The target is an addiction module antidote protein of the HigA family from Acetobacter, or possibly one domain of it.

Target sequence: MARNSLIPPTSPAAILREDVIPASGRTLDDLACAIGISREQFEHILNEKKEITPEIAKTLAKVFGGGGIWLKMQKEREDWFSENSP

Starting nanobody, numbered sequentially along the chain: QVQLVETGGGLVQTGGSLRLSCKASGRDFFLYSVGWFRQAPGKERDFVAKITRIAGTTTYADSVKGRFTISRDNASNMVYLLMNNLKPEDTAVYYCAAGLVASSRYTRPEHFDYWGQGTQVTVSS

The two are predicted to dock like this:
Amino acid sequence: MARNSLIPPTSPAAILREDVIPASGRTLDDLACAIGISREQFEHILNEKKEITPEIAKTLAKVFGGGGIWLKMQKEREDWFSENSP
Amino acid sequence: QVQLVETGGGLVQTGGSLRLSCKASGRDFFLYSVGWFRQAPGKERDFVAKITRIAGTTTYADSVKGRFTISRDNASNMVYLLMNNLKPEDTAVYYCAAGLVASSRYTRPEHFDYWGQGTQVTVSS
Repeated sequence: MARNSLIPPTSPAAILREDVIPASGRTLDDLACAIGISREQFEHILNEKKEITPEIAKTLAKVFGGGGIWLKMQKEREDWFSENSP
Repeated sequence: QVQLVETGGGLVQTGGSLRLSCKASGRDFFLYSVGWFRQAPGKERDFVAKITRIAGTTTYADSVKGRFTISRDNASNMVYLLMNNLKPEDTAVYYCAAGLVASSRYTRPEHFDYWGQGTQVTVSS
């Protein structure tokens, strides 16, 4: 059974915003550069306007660590919404 | 996947101290917050404290603020709960739990994916 059906799994964006980025001490411009995307694209990911692609997930893992966890979180969240949409 | 093993429970007198330990293992333990919950007989599991992986941000239940301290050693994959000034109402089975959560609002059992078997803490009058 999936995680509690009333509450979606934590998004990778939420982890970035609330744990990883605050711990980094780096600006969003610097992080976007390190990831290899524009500041605008990074903000769209952080605001959950754009999903994390496998390519971006690999780069997140290189910059922050975590291996496959970034893509795993994205997929679990997508599966939850697929199961819980009208 | 993550495996959690608690140690450090026992019997202690009111006013005493204990330190609980939670050893976490697994290749994808990165980014997991670790928390402590406790369950007294006939009660639901209640949140005690949690600590995030990267920033080390702590959250405490009001009933334990100022008495309990959660800490984390990422090199050893250990999380500790130092419990000072223990009271009889702290008597419970204490569970270590891990989840992909960061916000202080994520303090319910359903937010955590992995659970230890629990360790008994008994505080005598």

Every structure and every effect on binding described here comes from computation rather than experiment.

## Variant 1: S103H

Ser103, in the binder's CDR3, makes only glancing contact with target Glu18. Replacing it with histidine improves predicted target engagement. His103 touches Glu18 just as lightly, but binder Arg105 now forms a salt bridge with that glutamate. The benefit may therefore be indirect, with histidine favoring a loop arrangement that brings the opposite charges together. This variant becomes the baseline, the best design so far, on which further mutations are made.

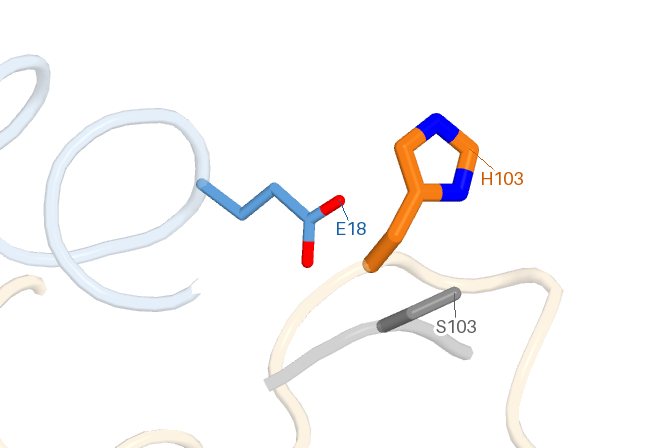
S103H beside target Glu18, with the old side chain in gray, the new one in orange and target residues in blue. Only one of the repeated predictions is pictured each time, with dashes for its possible hydrogen bonds; a bond that most other predictions lack is treated as absent in the text.

## Variant 2: H103E

The same position now receives glutamate in place of the histidine that skims target Glu18. Introducing H103E is predicted to lower binding. Glu103 packs against target Ala14 and Glu18, and CDR2 gains contacts with target Asp19, but two negative charges now sit close together. The Arg105 salt bridge disappears, as does the backbone hydrogen bond from binder Leu100 to target Thr10. Charge repulsion plausibly outweighs the added packing, and His103 stays.

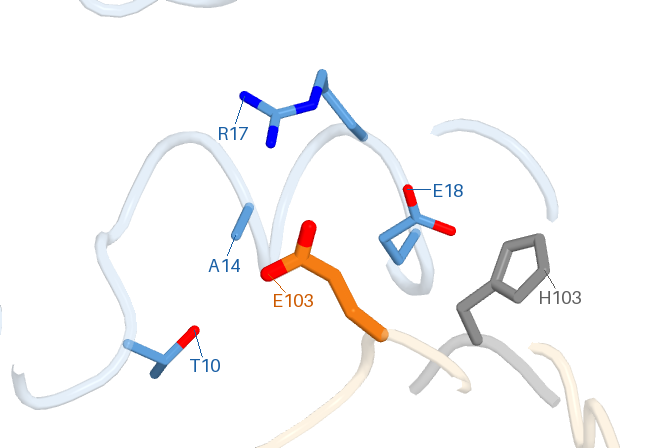
H103E with target Thr10, Ala14, Arg17 and Glu18.

## Variant 3: F30H

Binder Phe30, in CDR1, lies against target Gly65 and Gly66. In the model, F30H severely impairs binding, and the nanobody can no longer be placed reliably. Glycines leave the backbone exposed, offering a surface that a flat, nonpolar ring can cover. The smaller, more polar histidine ring probably covers it less well. Phe30 is retained.

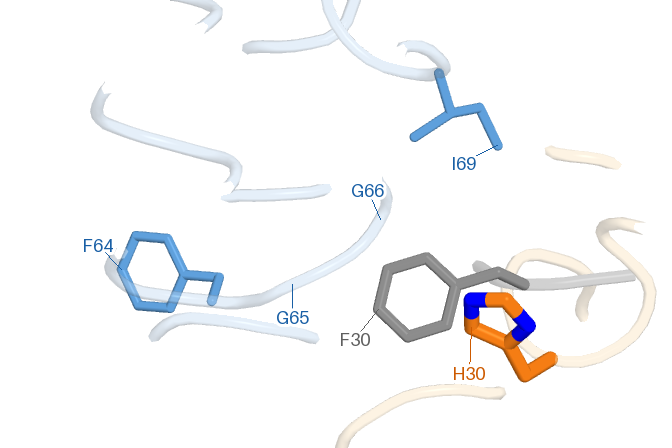
F30H overlaid on the earlier pose, near target Phe64, Gly65, Gly66 and Ile69.

## Variant 4: R53Y/I54M/V101L

In the binder's CDR2, Arg53 grazes target Asp19, while Ile54 hydrogen-bonds to Asp19 through its backbone and packs against Asp19, Val20 and Ala23. In CDR3, Val101 lightly touches target Thr10 and Ile15. With all three mutated, computed engagement improves over the baseline.

Tyr53 adds a backbone hydrogen bond to Asp19. Met54 keeps the isoleucine's contacts except for Ala23, and Leu101 remains as peripheral as the valine. Binder Ala102 gains contact with target Ala14, although the Arg105 salt bridge is lost. A better fit of CDR2 around Asp19 is a reasonable explanation, but this comparison cannot assign credit to one mutation. All three join His103 in the new baseline.

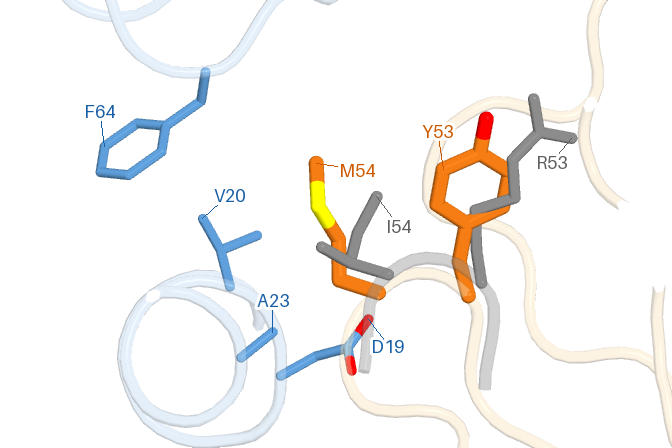
I54M and R53Y with target Asp19, Val20, Ala23 and Phe64.

## Variant 5: G56R/L100Q/E110P

Binder Gly56 brushes target Asp19, and binder Glu110 brushes target Asn4 and Ile7. Leu100 is more involved, with a backbone hydrogen bond to target Thr10 and its side chain against Met73. Introducing the three mutations is expected to lower binding.

The nanobody shifts, and neither Arg56 nor Pro110 holds a lasting contact. Gln100 hydrogen-bonds to Thr10 and the backbone of target Pro8 but leaves Met73. Binder Leu31 trades target Ile15 for Met73, Ala102 meets Asp19, and Phe30 comes off the target's glycines. Binder Asp28 also approaches the like-charged target Glu76. The new hydrogen bonds apparently cannot repay the disturbed packing, and the baseline stands.

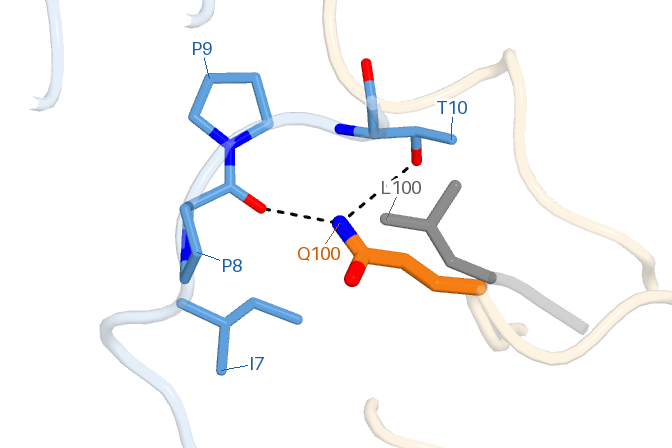
L100Q with target Ile7, Pro8, Pro9 and Thr10, the old binder superimposed on the new pose.

## Variant 6: L31I/T52I/L100Y

Binder Leu31 nestles against target Ile15, Ile69 and Trp70, Thr52 hydrogen-bonds to target Asp19, and Leu100 spans target Thr10 and Met73. This combination sharply impairs predicted binding and yields no dependable binding mode. Isoleucine branches closer to the backbone at 31 and removes the hydroxyl at 52, while tyrosine adds bulk at 100. Any of these could be responsible, and none is kept.

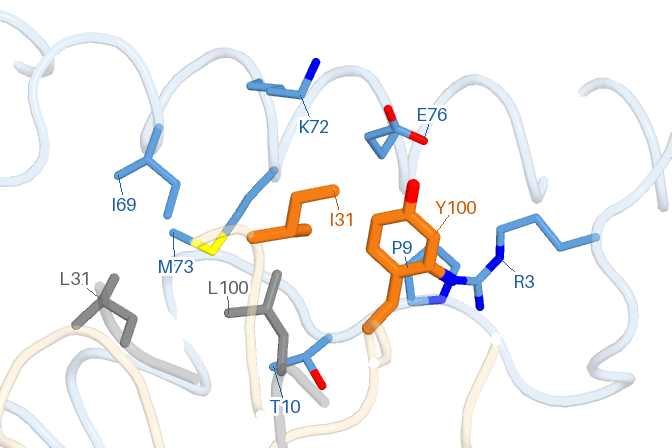
L100Y and L31I with target Arg3, Pro9, Thr10, Ile69, Lys72, Met73 and Glu76.

## Variant 7: A55W

Binder Ala55 hydrogen-bonds to target Asp19 through its backbone and rests against target Ala23. With tryptophan here, modelled engagement falls far below the baseline, and the placement of the nanobody becomes uncertain. Alanine's methyl group lets CDR2 approach the target helix closely, and a large indole probably prevents that approach. The mutation is discarded.

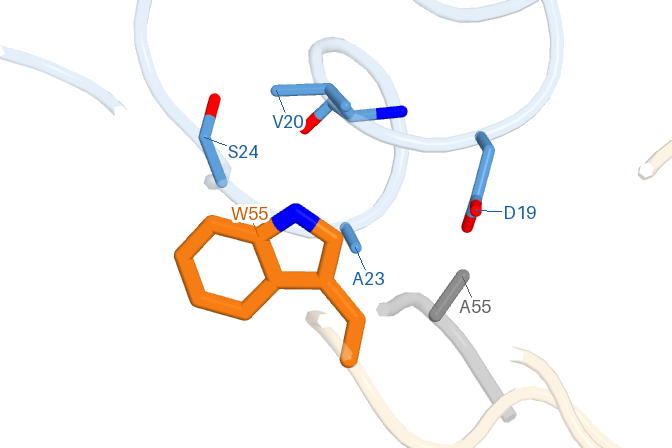
A55W with target Asp19, Val20, Ala23 and Ser24.

## Variant 8: G56R

The glycine at the margin of target Asp19 is now mutated alone. Introducing G56R is predicted to leave binding essentially intact. Arg56 only skims Asp19, forming no salt bridge, and binder Met54 loses its packing against that residue. Placing a positive charge near an acid thus guarantees no gain. The result also suggests that the loss in variant 5 involved L100Q or E110P. The baseline keeps Gly56.

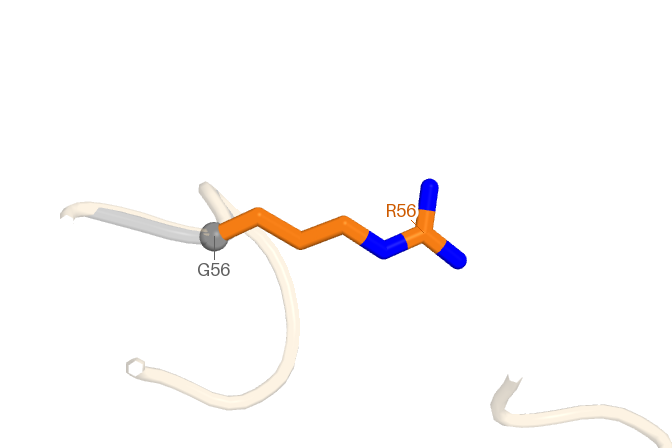
G56R, with no target residue close enough to be drawn.

## Variant 9: A55D

Aspartate replaces the binder alanine that contacts target Asp19 and Ala23. The calculation indicates that A55D greatly impairs binding, with no trustworthy arrangement of the complex. It would put a carboxylate near target Asp19 and replace a nonpolar contact with a charged one. Together with A55W, this suggests a site that needs a small, uncharged side chain. Ala55 remains.

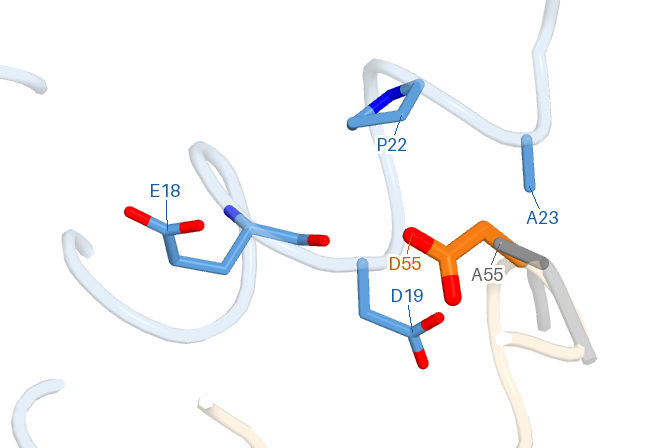
A55D overlaid on the earlier pose, near target Glu18, Asp19, Pro22 and Ala23.

## Variant 10: Y53S

Binder Tyr53 engages target Asp19 through a backbone hydrogen bond. Changing it to serine reduces predicted engagement relative to the baseline. Ser53 makes the same bond, so the contacts do not explain the loss. The aromatic ring may help support the loop's shape, and tyrosine is retained.

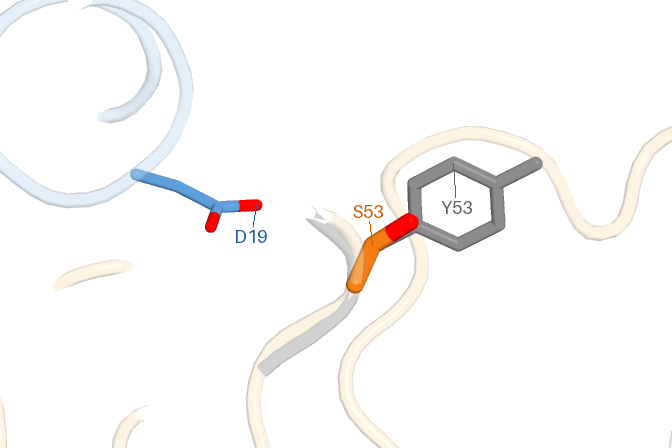
Y53S beside target Asp19.

## Variant 11: A102L

Binder Ala102 sits against target Ala14 and Glu18. Introducing A102L is expected to lower binding. Leu102 keeps Glu18 but exchanges Ala14 for Ile15, and binder Leu101 gains contact with target Ile7. The larger side chain may push CDR3 into a less favorable fit along the helix despite these new contacts. The baseline keeps alanine.

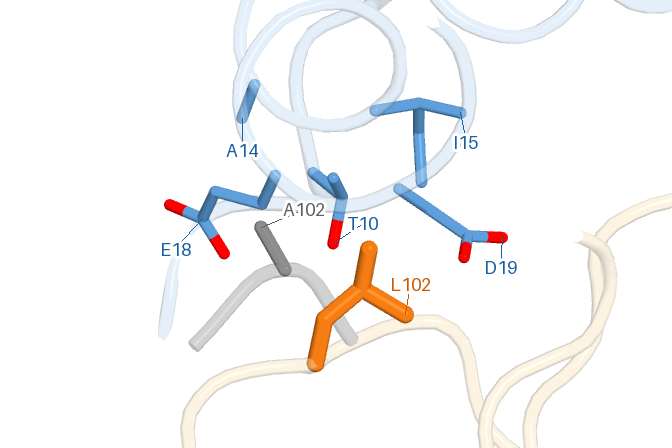
A102L with target Thr10, Ala14, Ile15, Glu18 and Asp19.

## Variant 12: F30V/L31Y/E110W

In the baseline, binder Phe30 covers target Gly65, Gly66 and Ile69, while Leu31 meets target Ile15, Ile69 and Trp70. Binder Glu110 lies at the fringe, by target Asn4 and Ile7. The triple mutation heavily impairs computed binding and leaves the complex poorly defined. Removing the ring at 30 while adding one at 31 probably spoils the fit of CDR1, although a contribution from Trp110 cannot be excluded. The variant is set aside.

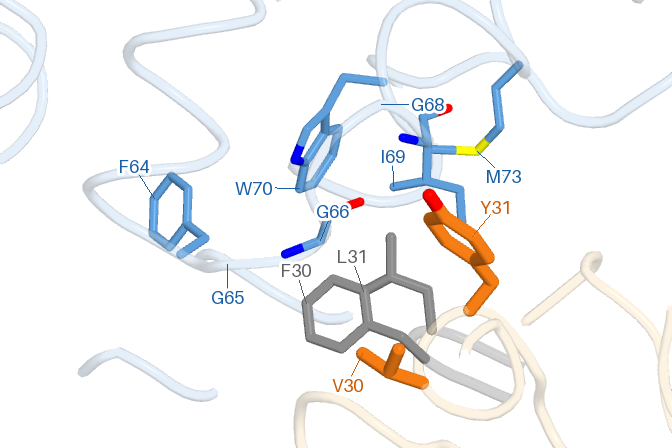
L31Y and F30V overlaid on the earlier pose, with target Phe64, Gly65, Gly66, Gly68, Ile69, Trp70 and Met73.

## Variant 13: Y114F

Binder Tyr114, at the end of CDR3, has no persistent contact with the target. Predicted engagement with Y114F is comparable to the baseline. Phe114 likewise makes no lasting contact, and the only loss is the packing of binder Met54 against target Asp19. The hydroxyl seems to matter little here, and the baseline is unchanged.

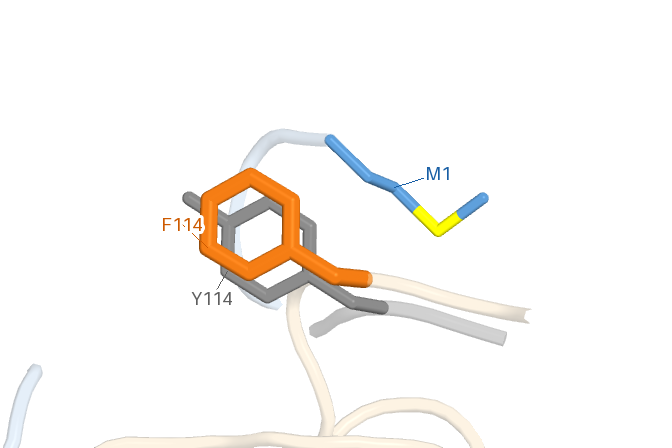
Y114F with target Met1.

## Variant 14: L100V

Binder Leu100, which hydrogen-bonds to target Thr10 and packs against Met73, is now mutated alone. Introducing valine is predicted to lower binding drastically, and no reliable docking emerges. Valine is also hydrophobic, but it is shorter and branches next to the backbone. It may fail to reach Met73 or may distort the backbone that bonds to Thr10. Leucine stays.

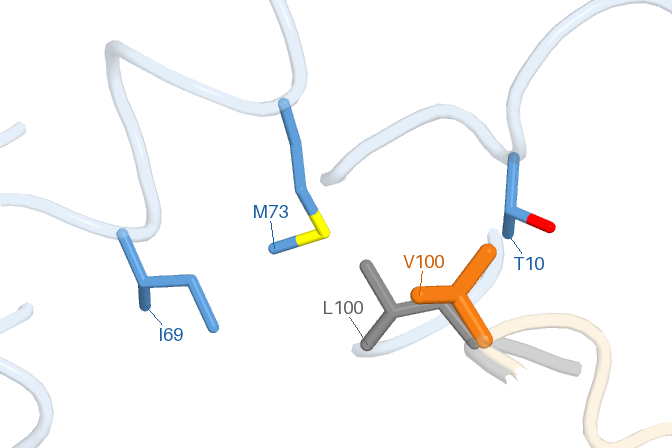
L100V overlaid on the earlier pose, near target Thr10, Ile69 and Met73.

## Variant 15: L31F/A55E/A102I

Binder Leu31 occupies the target's Ile15, Ile69 and Trp70 patch, Ala55 contacts target Asp19 and Ala23, and Ala102 contacts target Ala14 and Glu18. Enlarging all three severely impairs modelled binding, leaving the nanobody without a well-defined position. Glu55 recalls the acidic A55D, and Ile102 recalls the bulky A102L, so the loss cannot be pinned on Phe31. None of the mutations is carried forward.

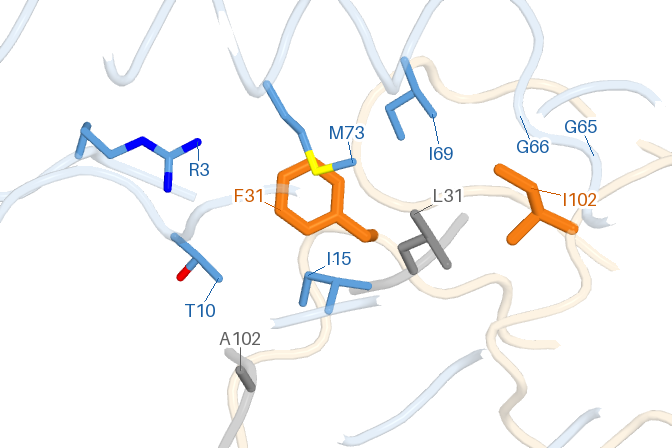
L31F and A102I with target Arg3, Thr10, Ile15, Gly65, Gly66, Ile69 and Met73.

## Variant 16: Y53R

Binder Tyr53, whose backbone bonds to target Asp19, reverts to the starting arginine. Computed engagement drops far below the baseline, and the binding mode becomes uncertain. The contacts offer no explanation, especially since earlier designs accommodated Arg53. Its effect may depend on Met54 and Leu101, which those designs lacked. In this background both serine and arginine fare worse than tyrosine, which is kept.

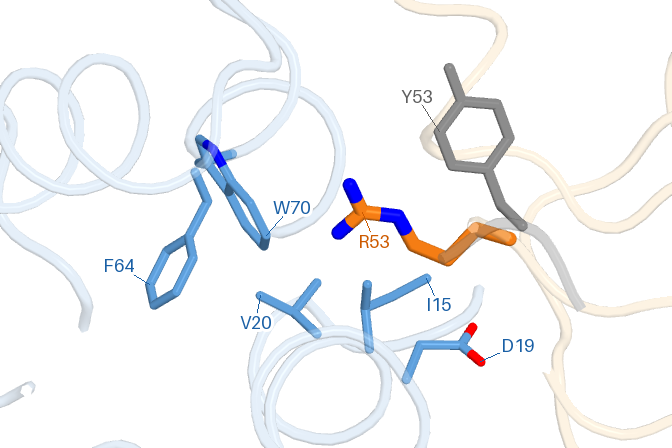
Y53R with target Ile15, Asp19, Val20, Phe64 and Trp70.

## Variant 17: V34M

Binder Val34, in CDR1, makes no sustained contact with the target. Introducing V34M is predicted to raise binding. Met34 also stays off the target, while binder Met54 loses packing against target Asp19 and Ala102 loses target Ala14, so the contacts do not account for the gain. This position usually points into the nanobody core, where methionine might adjust the support beneath the loops. The mutation is adopted.

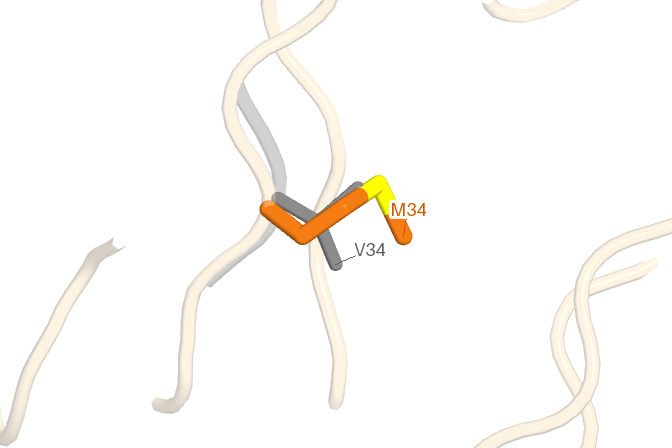
V34M, with no target residue near enough to be shown.

## The resulting design

The best design overall is V34M/R53Y/I54M/V101L/S103H, which is predicted to bind far better than the starting nanobody and has a confidently modelled interface.

Final sequence: QVQLVETGGGLVQTGGSLRLSCKASGRDFFLYSMGWFRQAPGKERDFVAKITYMAGTTTYADSVKGRFTISRDNASNMVYLLMNNLKPEDTAVYYCAAGLLAHSRYTRPEHFDYWGQGTQVTVSS

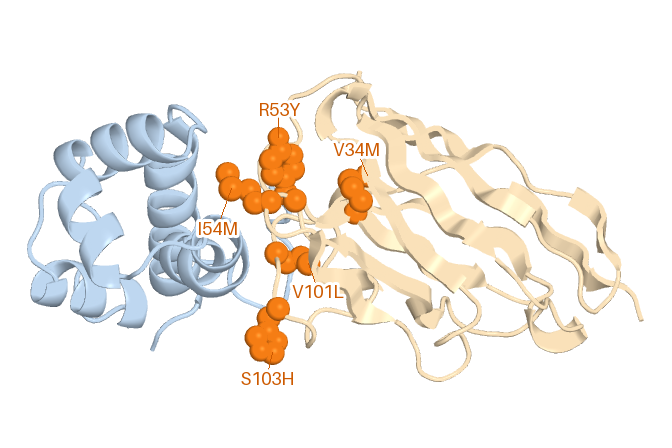
The final complex, with the target in pale blue, the binder in pale orange and side chains that differ from the start as orange spheres.

## What the target asks of a binder

The predictions favor a close nonpolar fit from CDR1. Binder Phe30 covers target Gly65, Gly66 and Ile69, and histidine is a poor substitute. Leu31 fits against target Ile15, Ile69 and Trp70. Every variant that replaced it fared much worse, though always with other mutations present.

Target Asp19 anchors CDR2 through hydrogen bonds from binder Thr52 and the backbone of residues 53 to 55. The favored loop has tyrosine at 53, a hydrophobic residue such as Met54 against target Val20, and a small, uncharged Ala55 against target Ala23.

In CDR3, the models favor leucine at 100 for target Thr10 and Met73, and a compact alanine at 102. In the final complex, binder His103 packs against target Glu18 and bonds to it through the backbone, Arg105 again forms its salt bridge with Glu18, and Glu110 and His111 lie against target Ile7. Binder Arg27 sits near the like-charged target Lys72, a possible liability that remains untested. Positions 56 and 114 tolerate the substitutions tried, and methionine at 34 is favored without touching the target.

Above all, the predictions argue against acidic side chains at binder positions 55 and 103, near target Asp19 and Glu18, against added bulk at 55 and 102, and against shortening Leu100 to valine.